# Antibody Fv substitutions against bacterial Sui1

The target was bacterial translation initiation factor Sui1, possibly a single domain of it: MALVYSTDGGRMCPQCRQPQPSCRCAETARQAVRGDGNVRVSRERAGRGGKTVTLVRGLALDETALAALGKRLRSACGAGGALKDGVLEIQGDHVERVLELLAREGHSARRSGG

The starting Fv, with heavy (HC) and light (LC) chains each numbered sequentially: VH: QVQLQESGAEVMKPGASVKISCKATGYTFTNNDMEWVKQRPGHGLEWIGEIDPKEGDTYYNEKFKGKATFTADTSSNTAYMQLSSLTSEDSAVYYCARKRRFIDYWGQGTTLTVSS VL: DIELTQSPATLSVTPGDSVSLSCRASQSVYRLLHWYQQKSHESPRLLIKYATTLESGIPSRFSGSGSGTDFTLSINSVETEDFGMYFCQQNLSDPYTFGGGTKLEIK

The predicted pose of the binder on its target:
Amino acid sequence: MALVYSTDGGRMCPQCRQPQPSCRCAETARQAVRGDGNVRVSRERAGRGGKTVTLVRGLALDETALAALGKRLRSACGAGGALKDGVLEIQGDHVERVLELLAREGHSARRSGG
Amino acid sequence: QVQLQESGAEVMKPGASVKISCKATGYTFTNNDMEWVKQRPGHGLEWIGEIDPKEGDTYYNEKFKGKATFTADTSSNTAYMQLSSLTSEDSAVYYCARKRRFIDYWGQGTTLTVSS
Amino acid sequence: DIELTQSPATLSVTPGDSVSLSCRASQSVYRLLHWYQQKSHESPRLLIKYATTLESGIPSRFSGSGSGTDFTLSINSVETEDFGMYFCQQNLSDPYTFGGGTKLEIK
Repeated sequence: MALVYSTDGGRMCPQCRQPQPSCRCAETARQAVRGDGNVRVSRERAGRGGKTVTLVRGLALDETALAALGKRLRSACGAGGALKDGVLEIQGDHVERVLELLAREGHSARRSGG
Repeated sequence: QVQLQESGAEVMKPGASVKISCKATGYTFTNNDMEWVKQRPGHGLEWIGEIDPKEGDTYYNEKFKGKATFTADTSSNTAYMQLSSLTSEDSAVYYCARKRRFIDYWGQGTTLTVSS
Repeated sequence: DIELTQSPATLSVTPGDSVSLSCRASQSVYRLLHWYQQKSHESPRLLIKYATTLESGIPSRFSGSGSGTDFTLSINSVETEDFGMYFCQQNLSDPYTFGGGTKLEIK
């Protein structure tokens, strides 16, 4: 959904058919569950010669809950990272610790080779 | 309605192989893992393993490595389990089951009898 | 492997009784413990997910409690359709494992 005016309340959102000031589509998308619930944890290298990162995919959480979980995981691992397209990134090789932390949070997860 | 329809009962001789099918309807086949479970009296329920039909990845209980092989056909929405080198210990009811985050739907079971 | 020990093995009751079934794990499985019912000649049916969450369509007389290593399935006022086998199952780690089951039978 694209906003034409940030200040124009006369436009209708094409998705929900509400006036733009009343439109909640962006907020609803952030609250939508992103993953399918088949949680996978992998280690990967960030580019050629780059550092190892730990990736978490498949969490069936909305964007707010994903961001909060990501912050807890990165804090527990003492590492930086990001949330991008429903994937949590923790800098470093933390697969085993992340699996344990996810289980404590109630998420059954598998190590994946990808 | 989610339904998992397994192939019919099998009677096999020792040393043979058998392929059990599990046809999924009522959901998008590639969105969930498919589990395989063995049940026989005195041994309860045993997890054989799972396949991710989207990626083709398989995960086996170590006890069943070399015995069971999983495949999936996304064009027919059907998962398969092949059991090789059959013995009387393989006589059981075999279930396929769908897993989202937990197993939520089971097939009706396939009875396998291995007799000498 | 994570061992799940269910007790009692058999529980004989009269319809209307309230009962509790135990499942103990050999190590913590957190809340990754699920309960299944299997009636005679049927496949298992999910009752409780994540130790305490009732699956949609399951009567409210069923409830689950516990976390970590000790779990309980409770049935308030058993009905005749409740007789059968009950299994707990963990999916914390491979291999996933089931308890040996509790048979709920009519007294």

All structures and binding outcomes were computed, and none was measured.

## Trial 1: HC R101G, LC P95V

The predicted outcome of HC R101G with LC P95V was a gain in binding. In CDR-H3, R101 had packed against target G37, whereas the glycine formed a backbone-to-backbone hydrogen bond with it. LC position 95 made no steady contact either way.

HC D33 and K99 gained contacts with target N38, and HC W47 packed on target R110, although LC D94 lost its salt bridge to R110. Removing the arginine may have let the loop approach more closely, but neither substitution was tested alone. The pair entered the baseline.

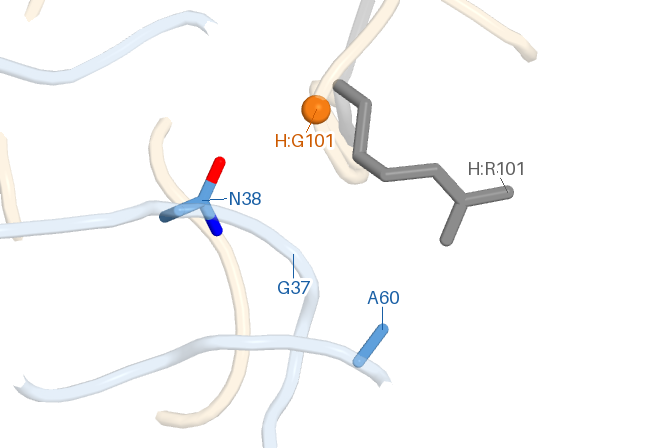
HC R101G near target G37, N38 and A60, with the old side chain gray, the new one orange and target residues blue. Dashes in these pictures mark polar contacts in a single prediction; the text follows the consensus of the predictions, so the two can differ.

## Trial 2: HC D57T, HC R100A, LC L32M

The mutant carrying HC D57T, HC R100A and LC L32M looked like a large step backward in predicted binding. No reliable pose emerged. In the baseline, D57 had no steady contact and R100 only grazed the target, while L32 in CDR-L1 packed against target A103, G106, H107 and S108. Replacing that branched side chain with flexible methionine was a plausible, unproven cause. The baseline stood.

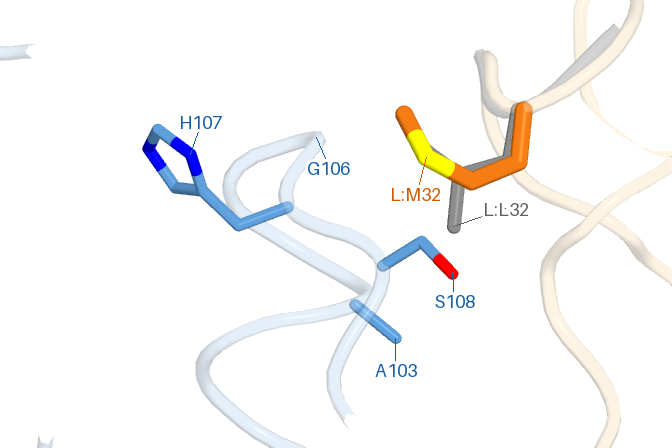
LC L32M with target A103, G106, H107 and S108.

## Trial 3: LC Y30K, LC N91T

Compared with the baseline, LC Y30K and N91T produced far looser predicted binding. Y30 had packed on target helix residues A103 and R104, and N91 had lain against target S108, hydrogen-bonding to it through the binder's backbone. The variant could not be placed with confidence. Lysine may have been repelled by R104, or β-branched threonine may have disturbed CDR-L3. Neither was kept.

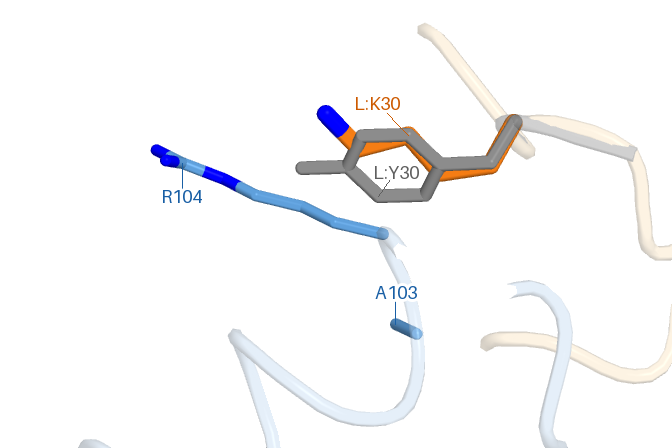
LC Y30K superimposed on the baseline, with target A103 and R104.

## Trial 4: LC L32P, LC Y96S

LC L32P with Y96S sharply weakened predicted binding. Again the model found no convincing pose. Proline could have distorted CDR-L1 where leucine had covered target A103 and G106 to S108. Serine was probably too short to replace Y96, which had both packed on and hydrogen-bonded to target R110. Either could have been responsible, and both were dropped.

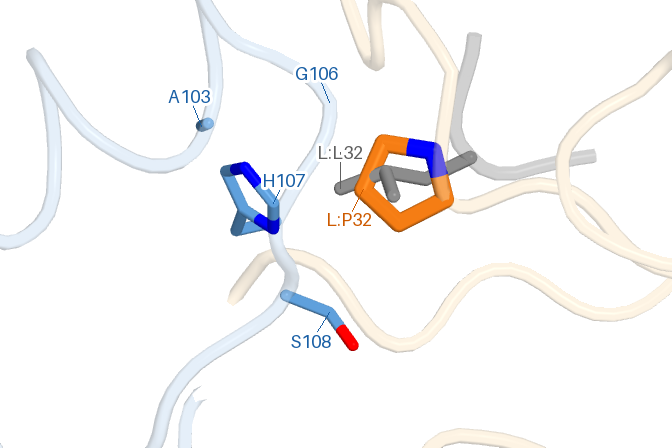
LC L32P beside target A103, G106, H107 and S108.

## Trial 5: HC D57E, LC N91D, LC L92K

HC D57E, LC N91D and LC L92K together gave a predicted gain in binding. In CDR-H2, the longer E57 reached what aspartate had not, packing on target S112 and hydrogen-bonding to the backbone of G113. D91 preserved the asparagine's contacts with target S108. L92 had only brushed target A103, but K92 packed against it and formed a salt bridge with target E100.

LC Y30 also engaged E100, while HC K99 gained a hydrogen bond to S108 and no longer sat close to the like-charged target R110. Better charge pairing plausibly helped, though the individual contributions were not separated. All three joined the baseline.

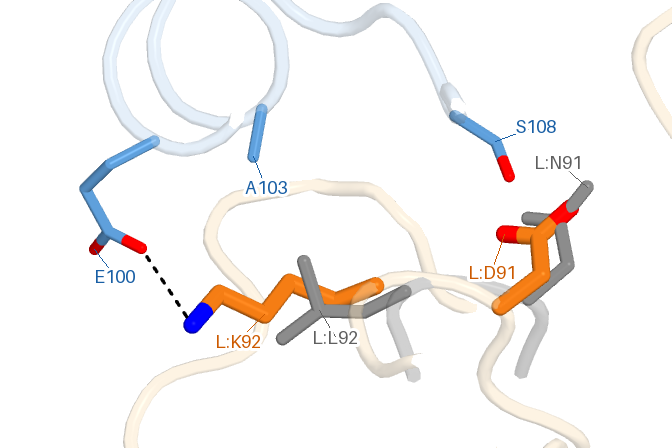
LC N91D and L92K with target E100, A103 and S108.

## Trial 6: HC Y59L, HC G101D, LC L32F

The HC Y59L, HC G101D and LC L32F mutant looked far worse for predicted binding. The Fv shifted to a different pose. Y59 had packed on target R110 and hydrogen-bonded to the R111 backbone, whereas L59 just grazed target N38. Position 101 moved from N38 to target R43, E44 and R45, and F32 left the A103 patch for target L55, R57 and V87. The added bulk at 101 or 32 may not have fitted the original site. The baseline was retained.

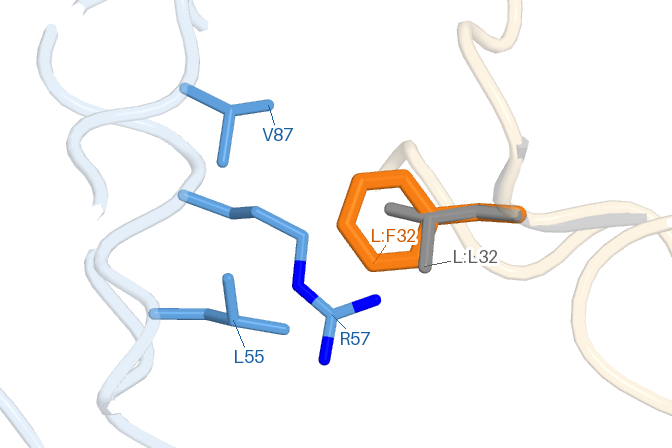
LC L32F with the two binders superimposed, beside target L55, R57 and V87.

## Trial 7: HC N31S

Relative to the baseline, HC N31S produced equivalent predicted binding. The backbone of N31 in CDR-H1 had hydrogen-bonded to target N38, while serine only skimmed target D36 and N38. That bond apparently contributed little. The substitution was not carried forward.

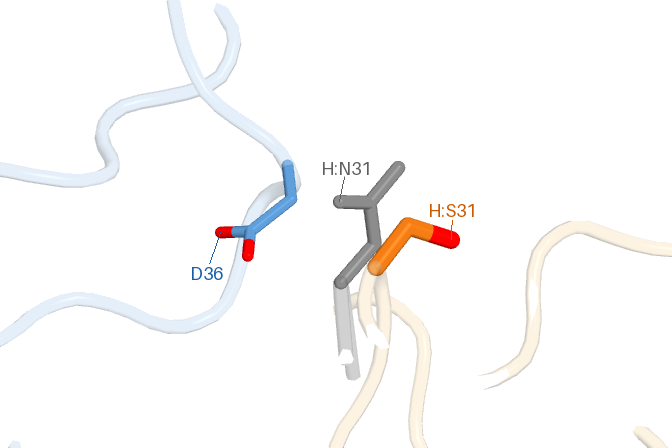
HC N31S near target D36.

## Trial 8: HC N32S, HC F102V

HC N32S with F102V strengthened predicted binding. Position 32 remained in marginal contact with target D36 and N38, and position 102 had no steady contact before or after. Elsewhere, HC E50 gained a salt bridge to target R40, HC R100 packed on D36, and HC N31 lost its bond to N38. The smaller side chains may have acted indirectly by letting the loops settle differently. Both entered the baseline.

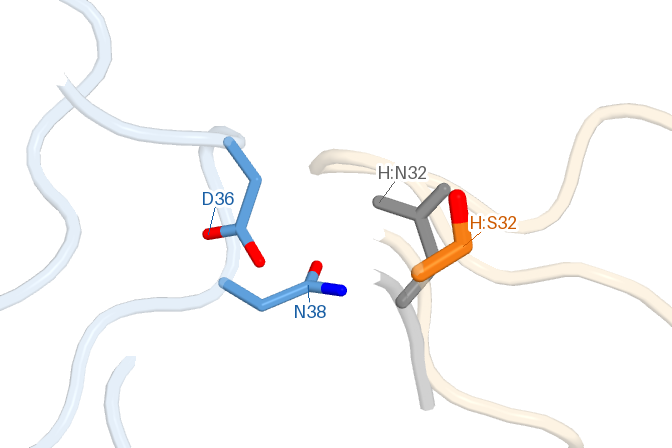
HC N32S with target D36 and N38.

## Trial 9: LC T52S

The predicted result of LC T52S was no real change in binding. Neither residue at this CDR-L2 position made steady contact with the target. HC R100 lost its packing on target D36 at no evident cost. T52 was retained.

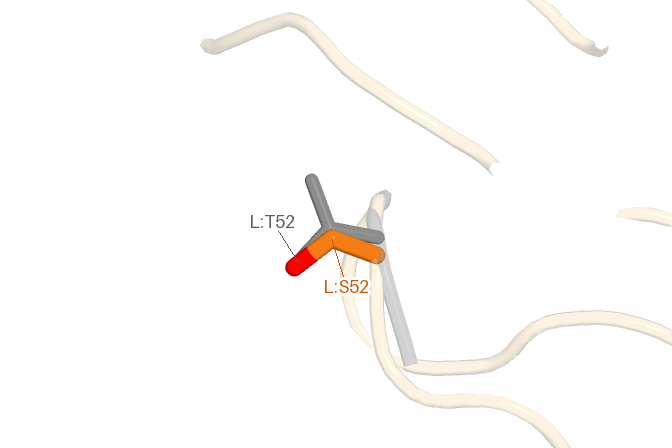
LC T52S, with no target residue close enough to draw.

## Trial 10: HC S32A, HC Y59F, LC Y96H

The HC S32A, HC Y59F and LC Y96H mutant looked like a wash in the predictions. Alanine, like serine, only grazed target D36 and N38. F59 kept the packing on target R110, suggesting that the ring mattered more than the hydroxyl. H96 still hydrogen-bonded to R110, though without the tyrosine's packing. The baseline did not change.

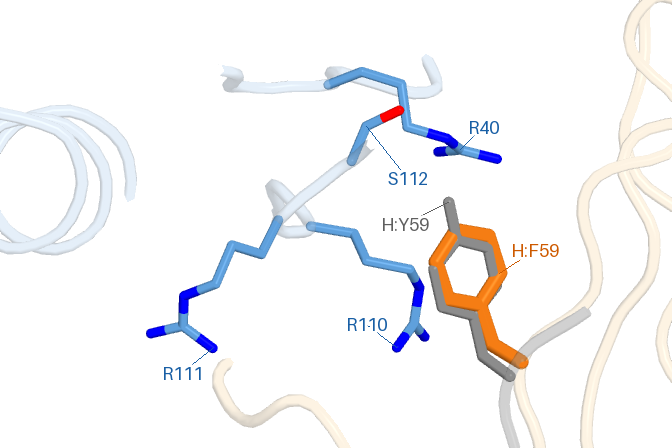
HC Y59F with target R40, R110, R111 and S112.

## Trial 11: HC E50D, HC K99I

Against the baseline, HC E50D and K99I produced much looser predicted binding. No dependable pose was found. E50 had formed salt bridges with target R40 and R110, and aspartate may have been too short for that space. K99 had hydrogen-bonded to target N38 through its backbone and also to target S108, a polar setting that probably suited isoleucine poorly. The two effects could not be separated, and the pair was discarded.

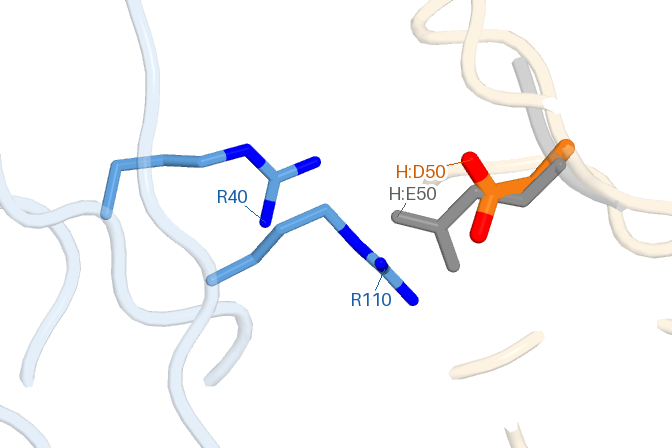
HC E50D superimposed on the baseline, with target R40 and R110.

## Trial 12: LC R31K

LC R31K left predicted binding essentially unchanged. Arginine had only brushed target E105 and G106, and lysine kept the charge while making no steady contact. There was apparently little to lose at this edge of the site. R31 stayed.

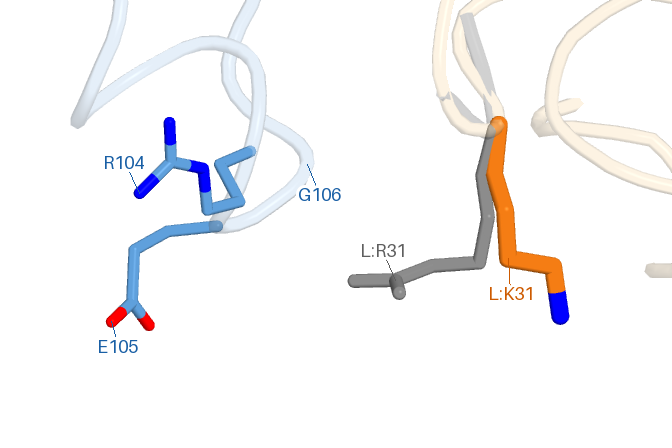
LC R31K near target R104, E105 and G106.

## Trial 13: HC E57D

Reverting with HC E57D brought no real change in predicted binding. E57 only grazed target S112 and G113 in this comparison, and the shorter aspartate lost steady contact. This suggested that the LC substitutions had mattered more in trial 5, although the background had since changed. E57 remained in the baseline.

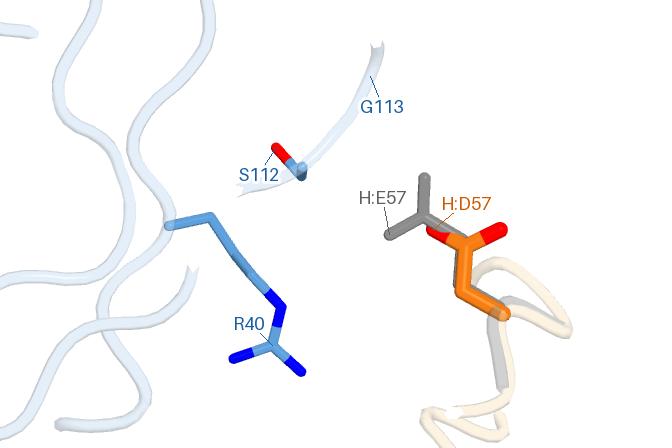
HC E57D with target R40, S112 and G113.

## Trial 14: HC S32R, HC K99E, LC L32V

The HC S32R, HC K99E and LC L32V mutant looked like a major setback for predicted binding. It had no credible pose. Arginine added bulk where serine had skimmed target D36 and N38. Glutamate reversed the charge of a residue that had bonded to target N38 and S108, and valine shortened the side chain covering target A103 and G106 to S108. Any of these could have disrupted the fit, and none was kept.

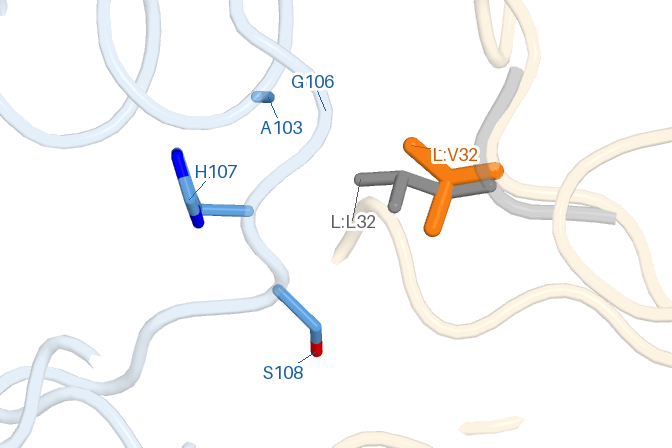
LC L32V superimposed on the baseline, with target A103, G106, H107 and S108.

## Trial 15: HC P53L

Compared with the baseline, HC P53L produced tighter predicted binding. Neither proline nor leucine made steady target contact from this CDR-H2 position. HC D33 gained a hydrogen bond to target N38 but also came near the like-charged target D36. The contacts did not clearly explain the gain, which may have reflected a change in loop shape. L53 joined the baseline.

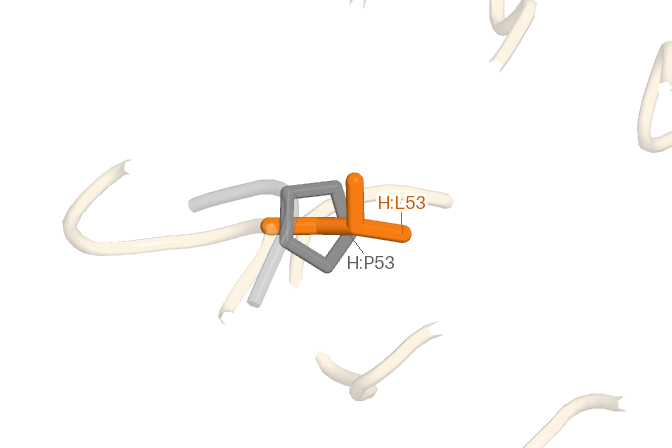
HC P53L, with no target residue within drawing range.

## Trial 16: HC D33S, HC E50Q, LC Y30E

HC D33S, HC E50Q and LC Y30E together left predicted binding about the same. S33 kept the hydrogen bond to target N38 and escaped the repulsion from target D36, but lost the salt bridge to target R40. Q50 traded its salt bridges to R40 and target R110 for a hydrogen bond to R110. E30 still packed on target A103 and R104, but faced target E100 as a like charge instead of a hydrogen-bond partner.

HC E55 picked up a salt bridge to R40, perhaps compensating, while HC D52 came close to D36. HC W47 and LC Y96 lost their packing on R110, as did HC E57 on target S112. The baseline was kept.

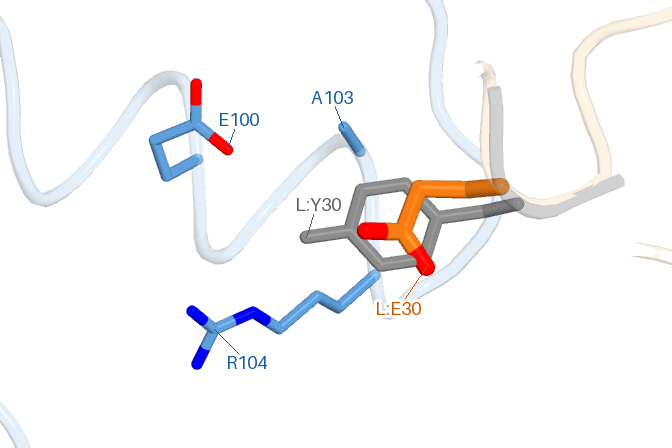
LC Y30E with target E100, A103 and R104.

## The final design

The best design came from trial 15 and carried HC N32S, P53L, D57E, R101G and F102V with LC N91D, L92K and P95V. Its interface was modelled with confidence, and its predicted binding was far better than that of the starting Fv.

Final sequence: VH: QVQLQESGAEVMKPGASVKISCKATGYTFTNSDMEWVKQRPGHGLEWIGEIDLKEGETYYNEKFKGKATFTADTSSNTAYMQLSSLTSEDSAVYYCARKRGVIDYWGQGTTLTVSS VL: DIELTQSPATLSVTPGDSVSLSCRASQSVYRLLHWYQQKSHESPRLLIKYATTLESGIPSRFSGSGSGTDFTLSINSVETEDFGMYFCQQDKSDVYTFGGGTKLEIK

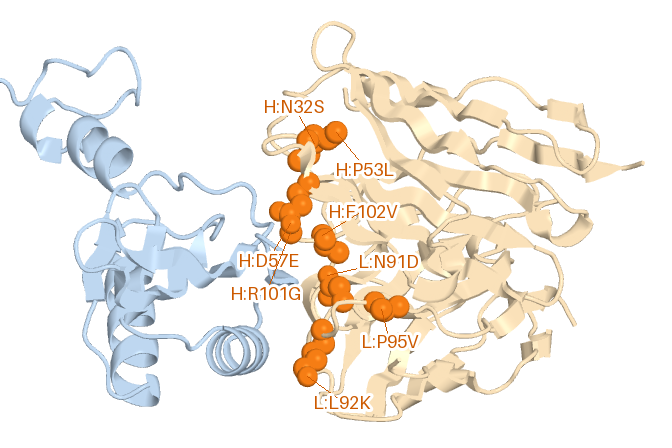
The final complex, with the target pale blue, the binder pale orange and the side chains that differ from the start as orange spheres.

## What the predictions favored against Sui1

The predictions favored acidic and aromatic residues around the target's strand arginines. HC D33, E50 and D52 paired with R40, while HC E50, W47, Y59 and LC Y96 surrounded R110. Some polar replacements were tolerated in combination, including glutamine at HC 50, and HC 59 and LC 96 accepted other rings.

Along the target's D36 to N38 loop, the favored arrangement was glycine at HC 101 for close backbone contact, a small residue at HC 32, and HC K99 linking N38 to S108. At the target helix and following loop, it was LC K92 opposite E100, Y30 against A103 and R104, L32 over G106 to S108, and D91 against S108. HC L53 helped without direct contact.

The predictions argued against replacing LC L32 or HC K99, shortening HC E50, putting lysine at LC 30, or removing the rings beside R110. Each appeared only in combined substitutions, so these remained cautions rather than isolated effects. Conservative swaps at the rim made little difference.